# Side-chain changes in an antibody Fv modelled against a RusA family endodeoxyribonuclease

A glutamate on a loop just beyond a helix marked the binding site on the target, a RusA family crossover junction endodeoxyribonuclease. The helix itself offered a mixture of hydrophobic and charged side chains. All structures and binding outcomes described here were predicted by computation, and none was measured experimentally.

Target sequence: MSVRRGKYVVANNADKLYSWRQDVAARALEHLPESWNKEAPVSLRCEFVFPRPKGHFSTAKGRTHETVPSAPIHHIVPPDNDKLVRAVGDALSVTRAVLRDDSLIVSIHSLKRYARHDEPVGTTITVTALDS

Starting antibody Fv: VH: EVQLVQSGAEVKKPGASVKVSCKASGYNVSHRYMHWVRQAPGQGLEWIGYILPILGRITYRRKFQGRVTMTADTSTSTVYMELSSLRSEDTAVYYCARFKGMHLALGYWGQGTLVTVSS VL: DVQVTQSPSSLSASVGDRVTITCRSSQSLLNVAGKNLLSWYLHKPGKAPQLLIYEASNRASGVPDRFSGSGSGTDFTLTISSLQPEDFATYYCQQSFSLPWTFGQGTKVEIK

Binder residues carry the prefix H: (heavy chain) or L: (light chain), and target residues carry none. Numbering runs sequentially along each chain.

In the starting model, CDR-H2 lay against the target helix from Gln22 to Leu29 and reached Thr95 in a separate loop. CDR-H1 and CDR-H3 met the end of the helix and the following loop, which bears the glutamate, Glu34. CDR-L1 touched Val9 and Pro120. Each step changed the best design so far and was compared with it.

## 1. H:R32W

The binder was modified through H:R32W, and its predicted affinity for the target fell sharply. In CDR-H1, H:Arg32 had rested against Leu32 and hydrogen-bonded to the backbone of Leu32 and Pro33. With tryptophan, the binder could not be placed reliably. A rigid indole probably could not reproduce arginine's reach toward the loop backbone.

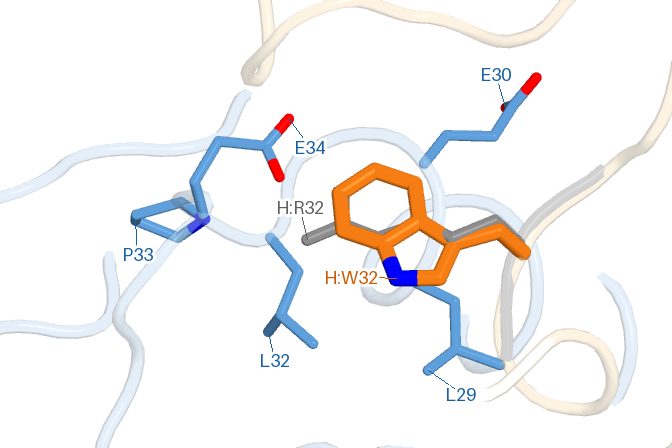
The H:R32W variant laid onto the earlier design's pose, with the old side chain in gray, the new one in orange and target residues, including Leu32, Pro33 and Glu34, in blue. Here and below, any dashes link polar atoms that lie close in one sampled model; the text goes by what most predictions agree on, which may be fewer bonds.

## 2. H:R32F

Modelled with the target, the H:R32F variant was seemingly a far weaker binder. Again, no dependable arrangement of the complex emerged. The phenylalanine side chain has no hydrogen-bond donor, so it could not have replaced the bonds from H:Arg32 to the target loop.

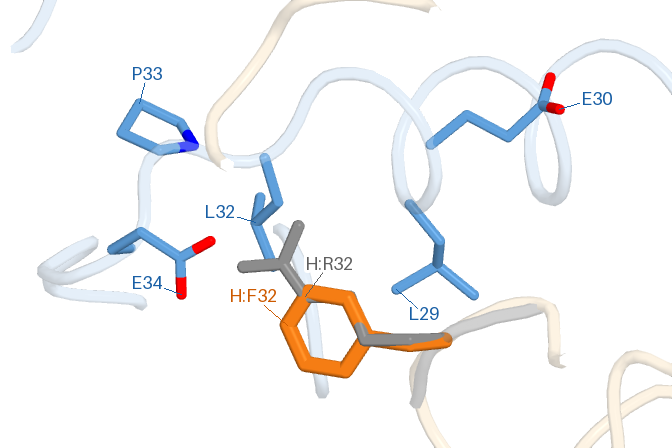
The H:R32F variant laid onto the earlier design's pose, near target Leu32, Pro33 and Glu34.

## 3. H:L104S

With H:L104S swapped in, the design ended up a stronger predicted binder, and the change was carried forward. In CDR-H3, H:Leu104 had lain against Glu30 and His31, whereas serine formed a hydrogen bond to His31. This polar end of the helix appeared to suit a polar partner better than a hydrophobic one.

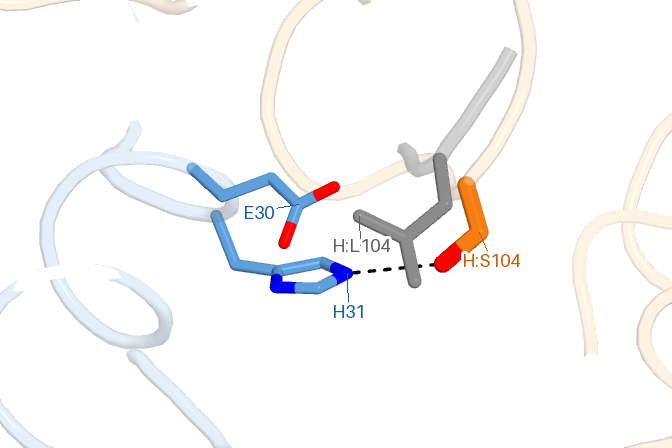
H:L104S beside target Glu30 and His31.

## 4. H:M102G

The H:M102G variant's modelled engagement with the target intensified, and the change was kept. Methionine at this CDR-H3 position had been touching Gly6 and Pro33. Glycine instead made a backbone-to-backbone hydrogen bond with His31, and H:Phe99 also came into contact with that histidine. Removing the side chain may have given the binder loop the room and flexibility to bring its main chain closer.

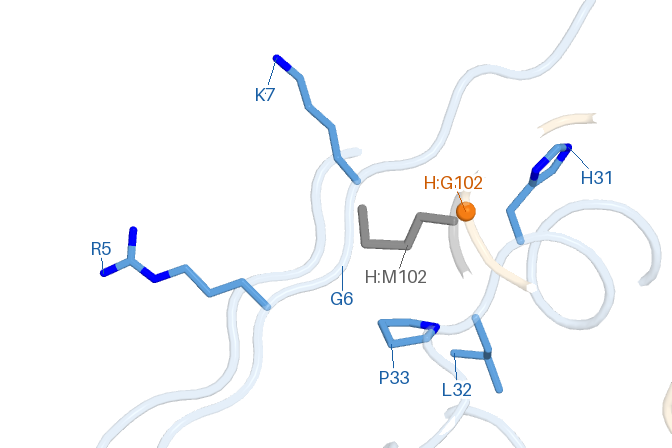
H:M102G with target Gly6, His31, Leu32 and Pro33.

## 5. H:I54Y

When the binder was altered by H:I54Y, its computed affinity dropped steeply. Tyrosine preserved the contact that this CDR-H2 isoleucine had made with Thr95, but neighbouring H:Leu55 lost its own contact there. The larger ring may have crowded a spot that the aliphatic side chains had shared.

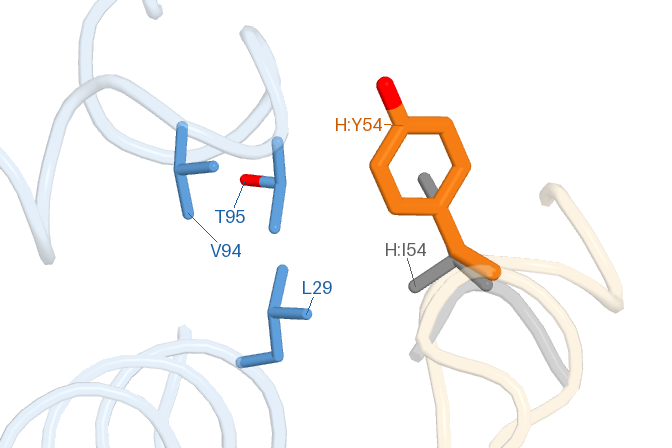
H:I54Y near target Leu29, Val94 and Thr95.

## 6. H:I54F

In the modelled complex, the H:I54F variant appeared to be a weaker binder. Phenylalanine likewise touched Thr95 while H:Leu55 parted from it. H:Phe99 also left His31, although L:Ala33 gained a contact with Thr124. Since both aromatic residues fared worse than isoleucine, the bulk or shape of the ring was a plausible common cause.

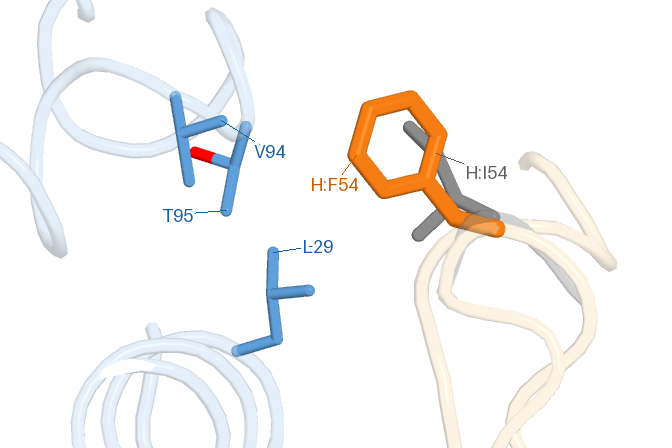
H:I54F near target Leu29, Val94 and Thr95.

## 7. H:R98Y

Swapping in H:R98Y left a much weaker predicted binder. At the base of CDR-H3, H:Arg98 had formed a salt bridge with Glu34, whereas tyrosine made no lasting contact with the target. The H:Gly101 backbone also lost its hydrogen bond to Glu34, H:Tyr33 left Ala26, and H:Phe99 left His31. New CDR-H2 contacts with Tyr18 and Gln22 apparently could not offset releasing the glutamate.

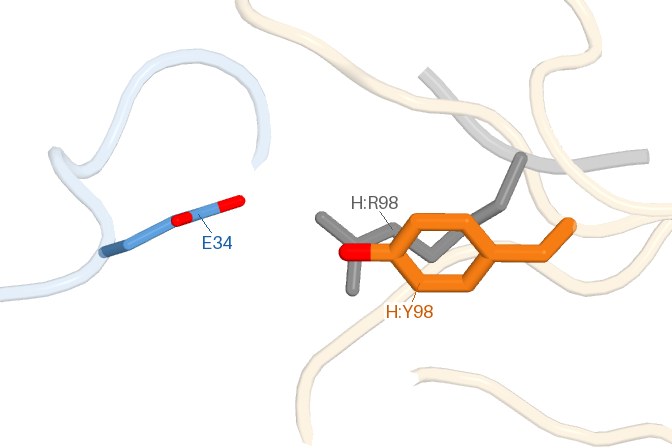
H:R98Y with target Glu34.

## 8. H:S104N

The H:S104N variant's engagement with the target was predicted to remain steady, so serine stayed. By this stage H:Ser104 only grazed His31, while asparagine both lay against it and hydrogen-bonded to it. However, H:Phe99 lost its contact with the same histidine, and the gain and loss may have cancelled.

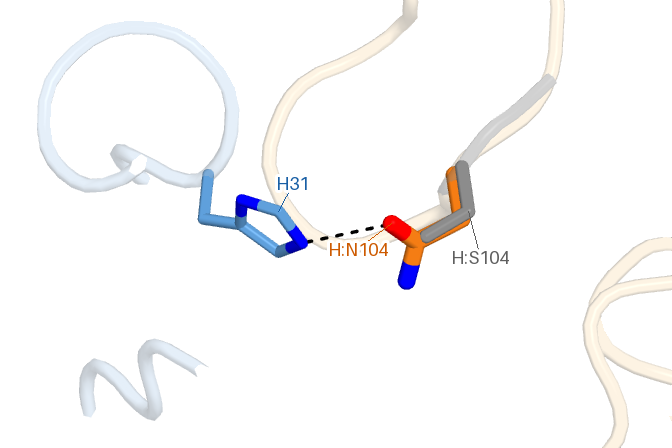
H:S104N beside target His31.

## 9. H:F99L

The binder was modified through H:F99L, and its predicted affinity rose, making this the best design so far. In CDR-H3, phenylalanine had contacted Glu30 and His31, and leucine retained only Glu30. The H:Gly102 backbone bond moved from His31 to Leu32, while H:Tyr33 and H:Arg57 gained hydrogen bonds to the backbone of Ala26 and Gln22, respectively. The smaller side chain may have let the surrounding loops settle more favorably along the helix.

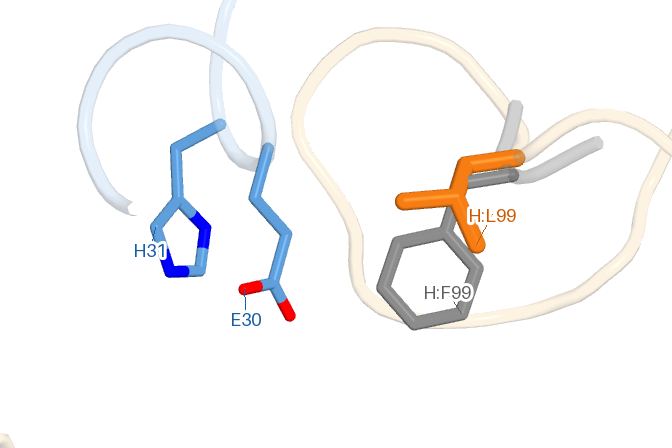
H:F99L beside target Glu30 and His31.

## 10. H:R32M

Modelled with the target, the H:R32M variant seemed a far weaker binder. The prediction gave no trustworthy placement from which to read new contacts. Methionine is long and flexible like arginine, but cannot donate its hydrogen bonds to the Leu32 and Pro33 backbone. Together with the aromatic variants, this suggested that the position depended on the charged guanidinium group.

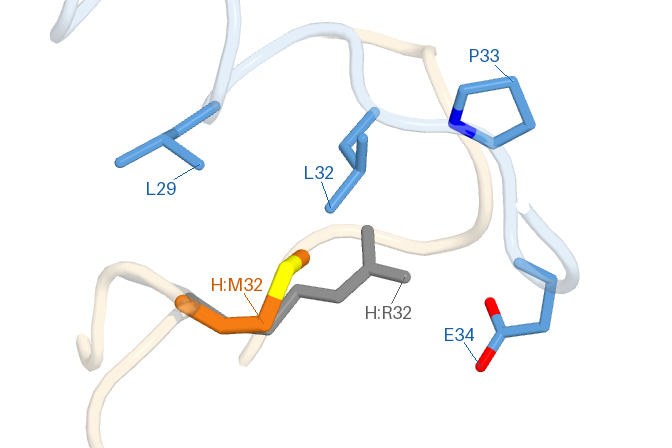
The H:R32M variant laid onto the earlier design's pose, near target Leu32, Pro33 and Glu34.

## 11. H:R98L

With H:R98L in place, the design ended up a weaker binder in the prediction. Leucine gave up the salt bridge to Glu34 and found no stable partner on the target. H:Arg57 lost its bond to Gln22 and its packing against Asp23, although H:His31, H:Tyr33 and H:Leu55 gained contact with Leu29. As with tyrosine, the missing positive charge opposite Glu34 was the likely cost.

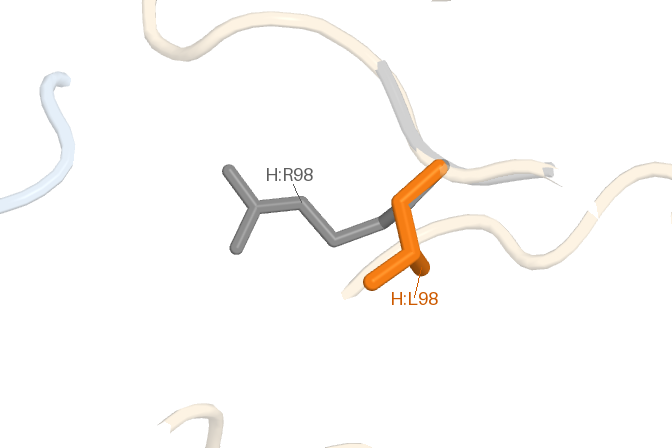
H:R98L, with the old binder laid onto the new pose and no target residue near enough to be drawn.

## 12. H:L52M

The H:L52M variant's computed engagement with the target faded markedly. In CDR-H2, H:Leu52 had spanned Ala26 and Leu29, but methionine reached only Leu29. H:Tyr33 lost its hydrogen bond to Ala26, H:Arg57 no longer packed against Asp23, and the H:Gly102 bond returned from Leu32 to His31. Branched leucine probably fitted this face of the helix better than an unbranched chain did.

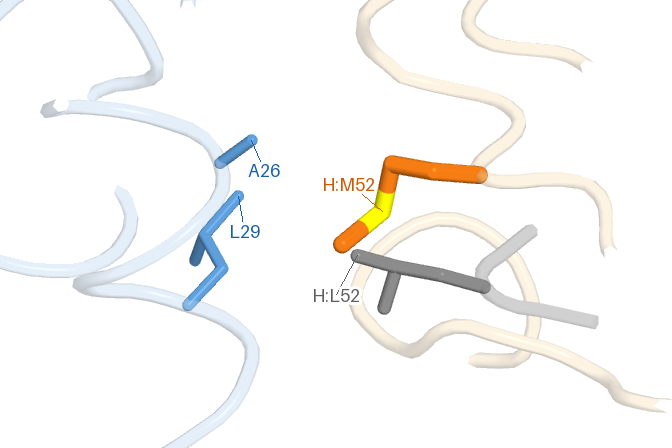
H:L52M with target Ala26 and Leu29.

## 13. H:H31I

Modifying the binder through H:H31I raised its predicted affinity, and the change was carried forward. Isoleucine touched Ala97, as the CDR-H1 histidine had done. Elsewhere, H:Tyr33 gained contact with Leu29 and H:Arg57 lost its bond to the Gln22 backbone. A nonpolar side chain may have better matched the alanine's methyl group, though the contacts alone did not clearly explain the gain.

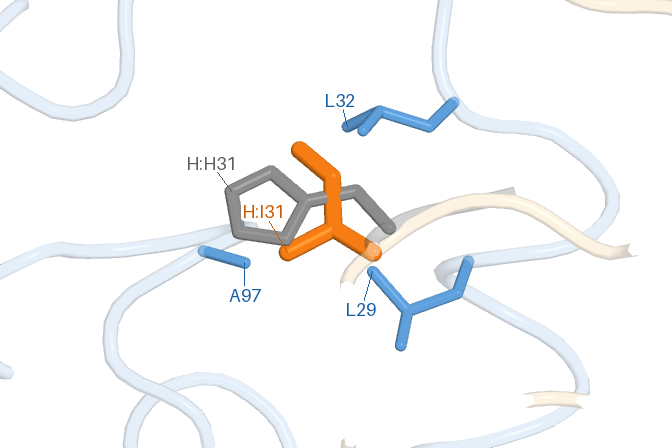
H:H31I with target Leu29, Leu32 and Ala97.

## 14. H:Y33R

The H:Y33R variant, modelled in complex with the target, was seemingly a weaker binder. In CDR-H1, tyrosine had covered Ala26, Leu29 and Glu30 and hydrogen-bonded to the Ala26 backbone. Arginine traded these contacts for a salt bridge with Glu30, bringing its charge close to the target's Arg27. Repulsion and lost packing probably outweighed that bridge, a restored bond from H:Arg57 to Gln22, and a new contact between H:Tyr108 and Glu34.

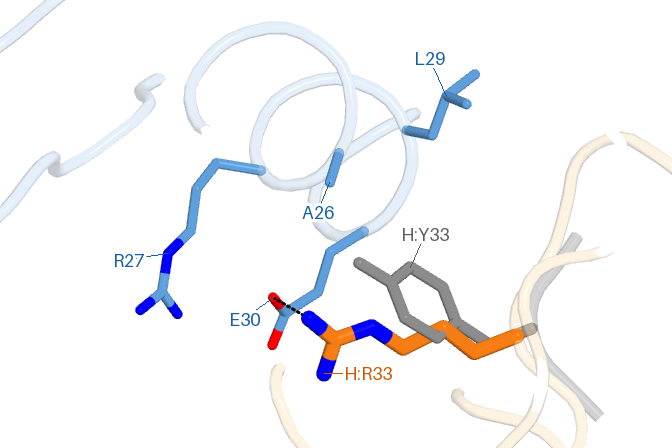
H:Y33R with target Ala26, Arg27, Leu29 and Glu30.

## 15. L:V32S

With L:V32S swapped in, the variant was predicted to bind much like the best design so far, and valine was retained. In CDR-L1, L:Val32 had rested on Val9 and Pro120, whereas serine made no persistent contact with the target. This hydrophobic contact therefore seemed to contribute little.

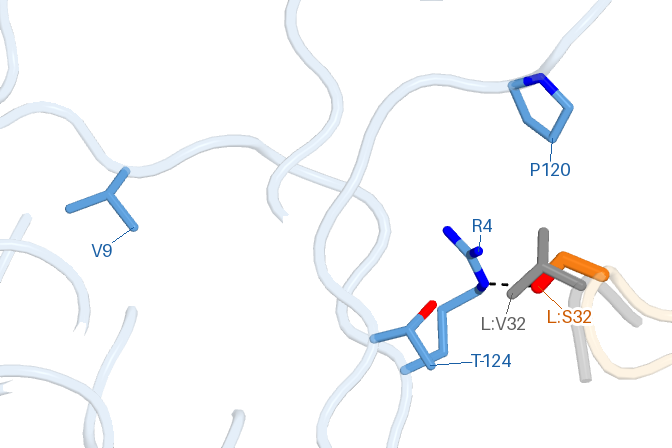
L:V32S with target Arg4, Val9, Pro120 and Thr124.

## The final design and the target's preferences

The best design overall carried H:H31I/H:F99L/H:M102G/H:L104S. It was predicted to bind far better than the starting design, and its interface was modelled with confidence.

Final sequence: VH: EVQLVQSGAEVKKPGASVKVSCKASGYNVSIRYMHWVRQAPGQGLEWIGYILPILGRITYRRKFQGRVTMTADTSTSTVYMELSSLRSEDTAVYYCARLKGGHSALGYWGQGTLVTVSS VL: DVQVTQSPSSLSASVGDRVTITCRSSQSLLNVAGKNLLSWYLHKPGKAPQLLIYEASNRASGVPDRFSGSGSGTDFTLTISSLQPEDFATYYCQQSFSLPWTFGQGTKVEIK

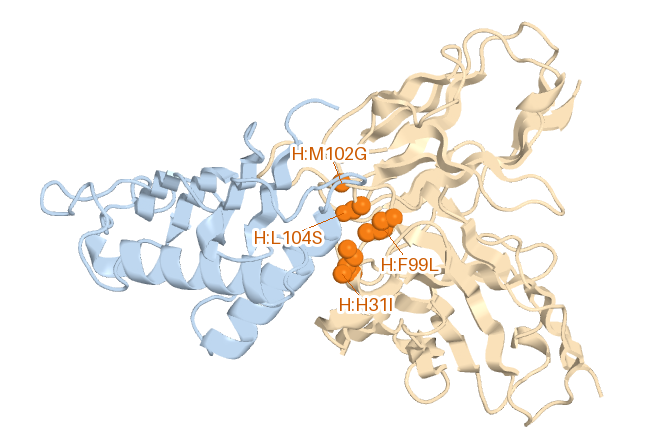
The whole final complex, with the target in pale blue, the binder in pale orange and the side chains that differ from the start as orange spheres.

At the target loop from Leu32 to Glu34, the predictions favored arginine at both H:32 and H:98. In the final model, H:Arg32 hydrogen-bonded along the loop backbone and H:Arg98 paired with the charge of Glu34. Every aromatic or aliphatic replacement tried at these positions weakened predicted binding.

Along the helix and the nearby loop, the predictions favored hydrophobic side chains of particular shapes: H:Tyr33 and H:Leu52 over Ala26 and Leu29, H:Ile54 beside H:Leu55 at Thr95, and H:Ile31 at Ala97. In CDR-H3 they favored reduced bulk, with H:Leu99 against Glu30, H:Gly102 bonded to the target backbone, and a small polar residue at H:104, where serine finally hydrogen-bonded to Glu30. Position L:32 tolerated serine. Besides the loss of either arginine, the changes to avoid, according to the predictions, were aromatic rings at H:54, methionine at H:52, and arginine at H:33 beside the target's Arg27.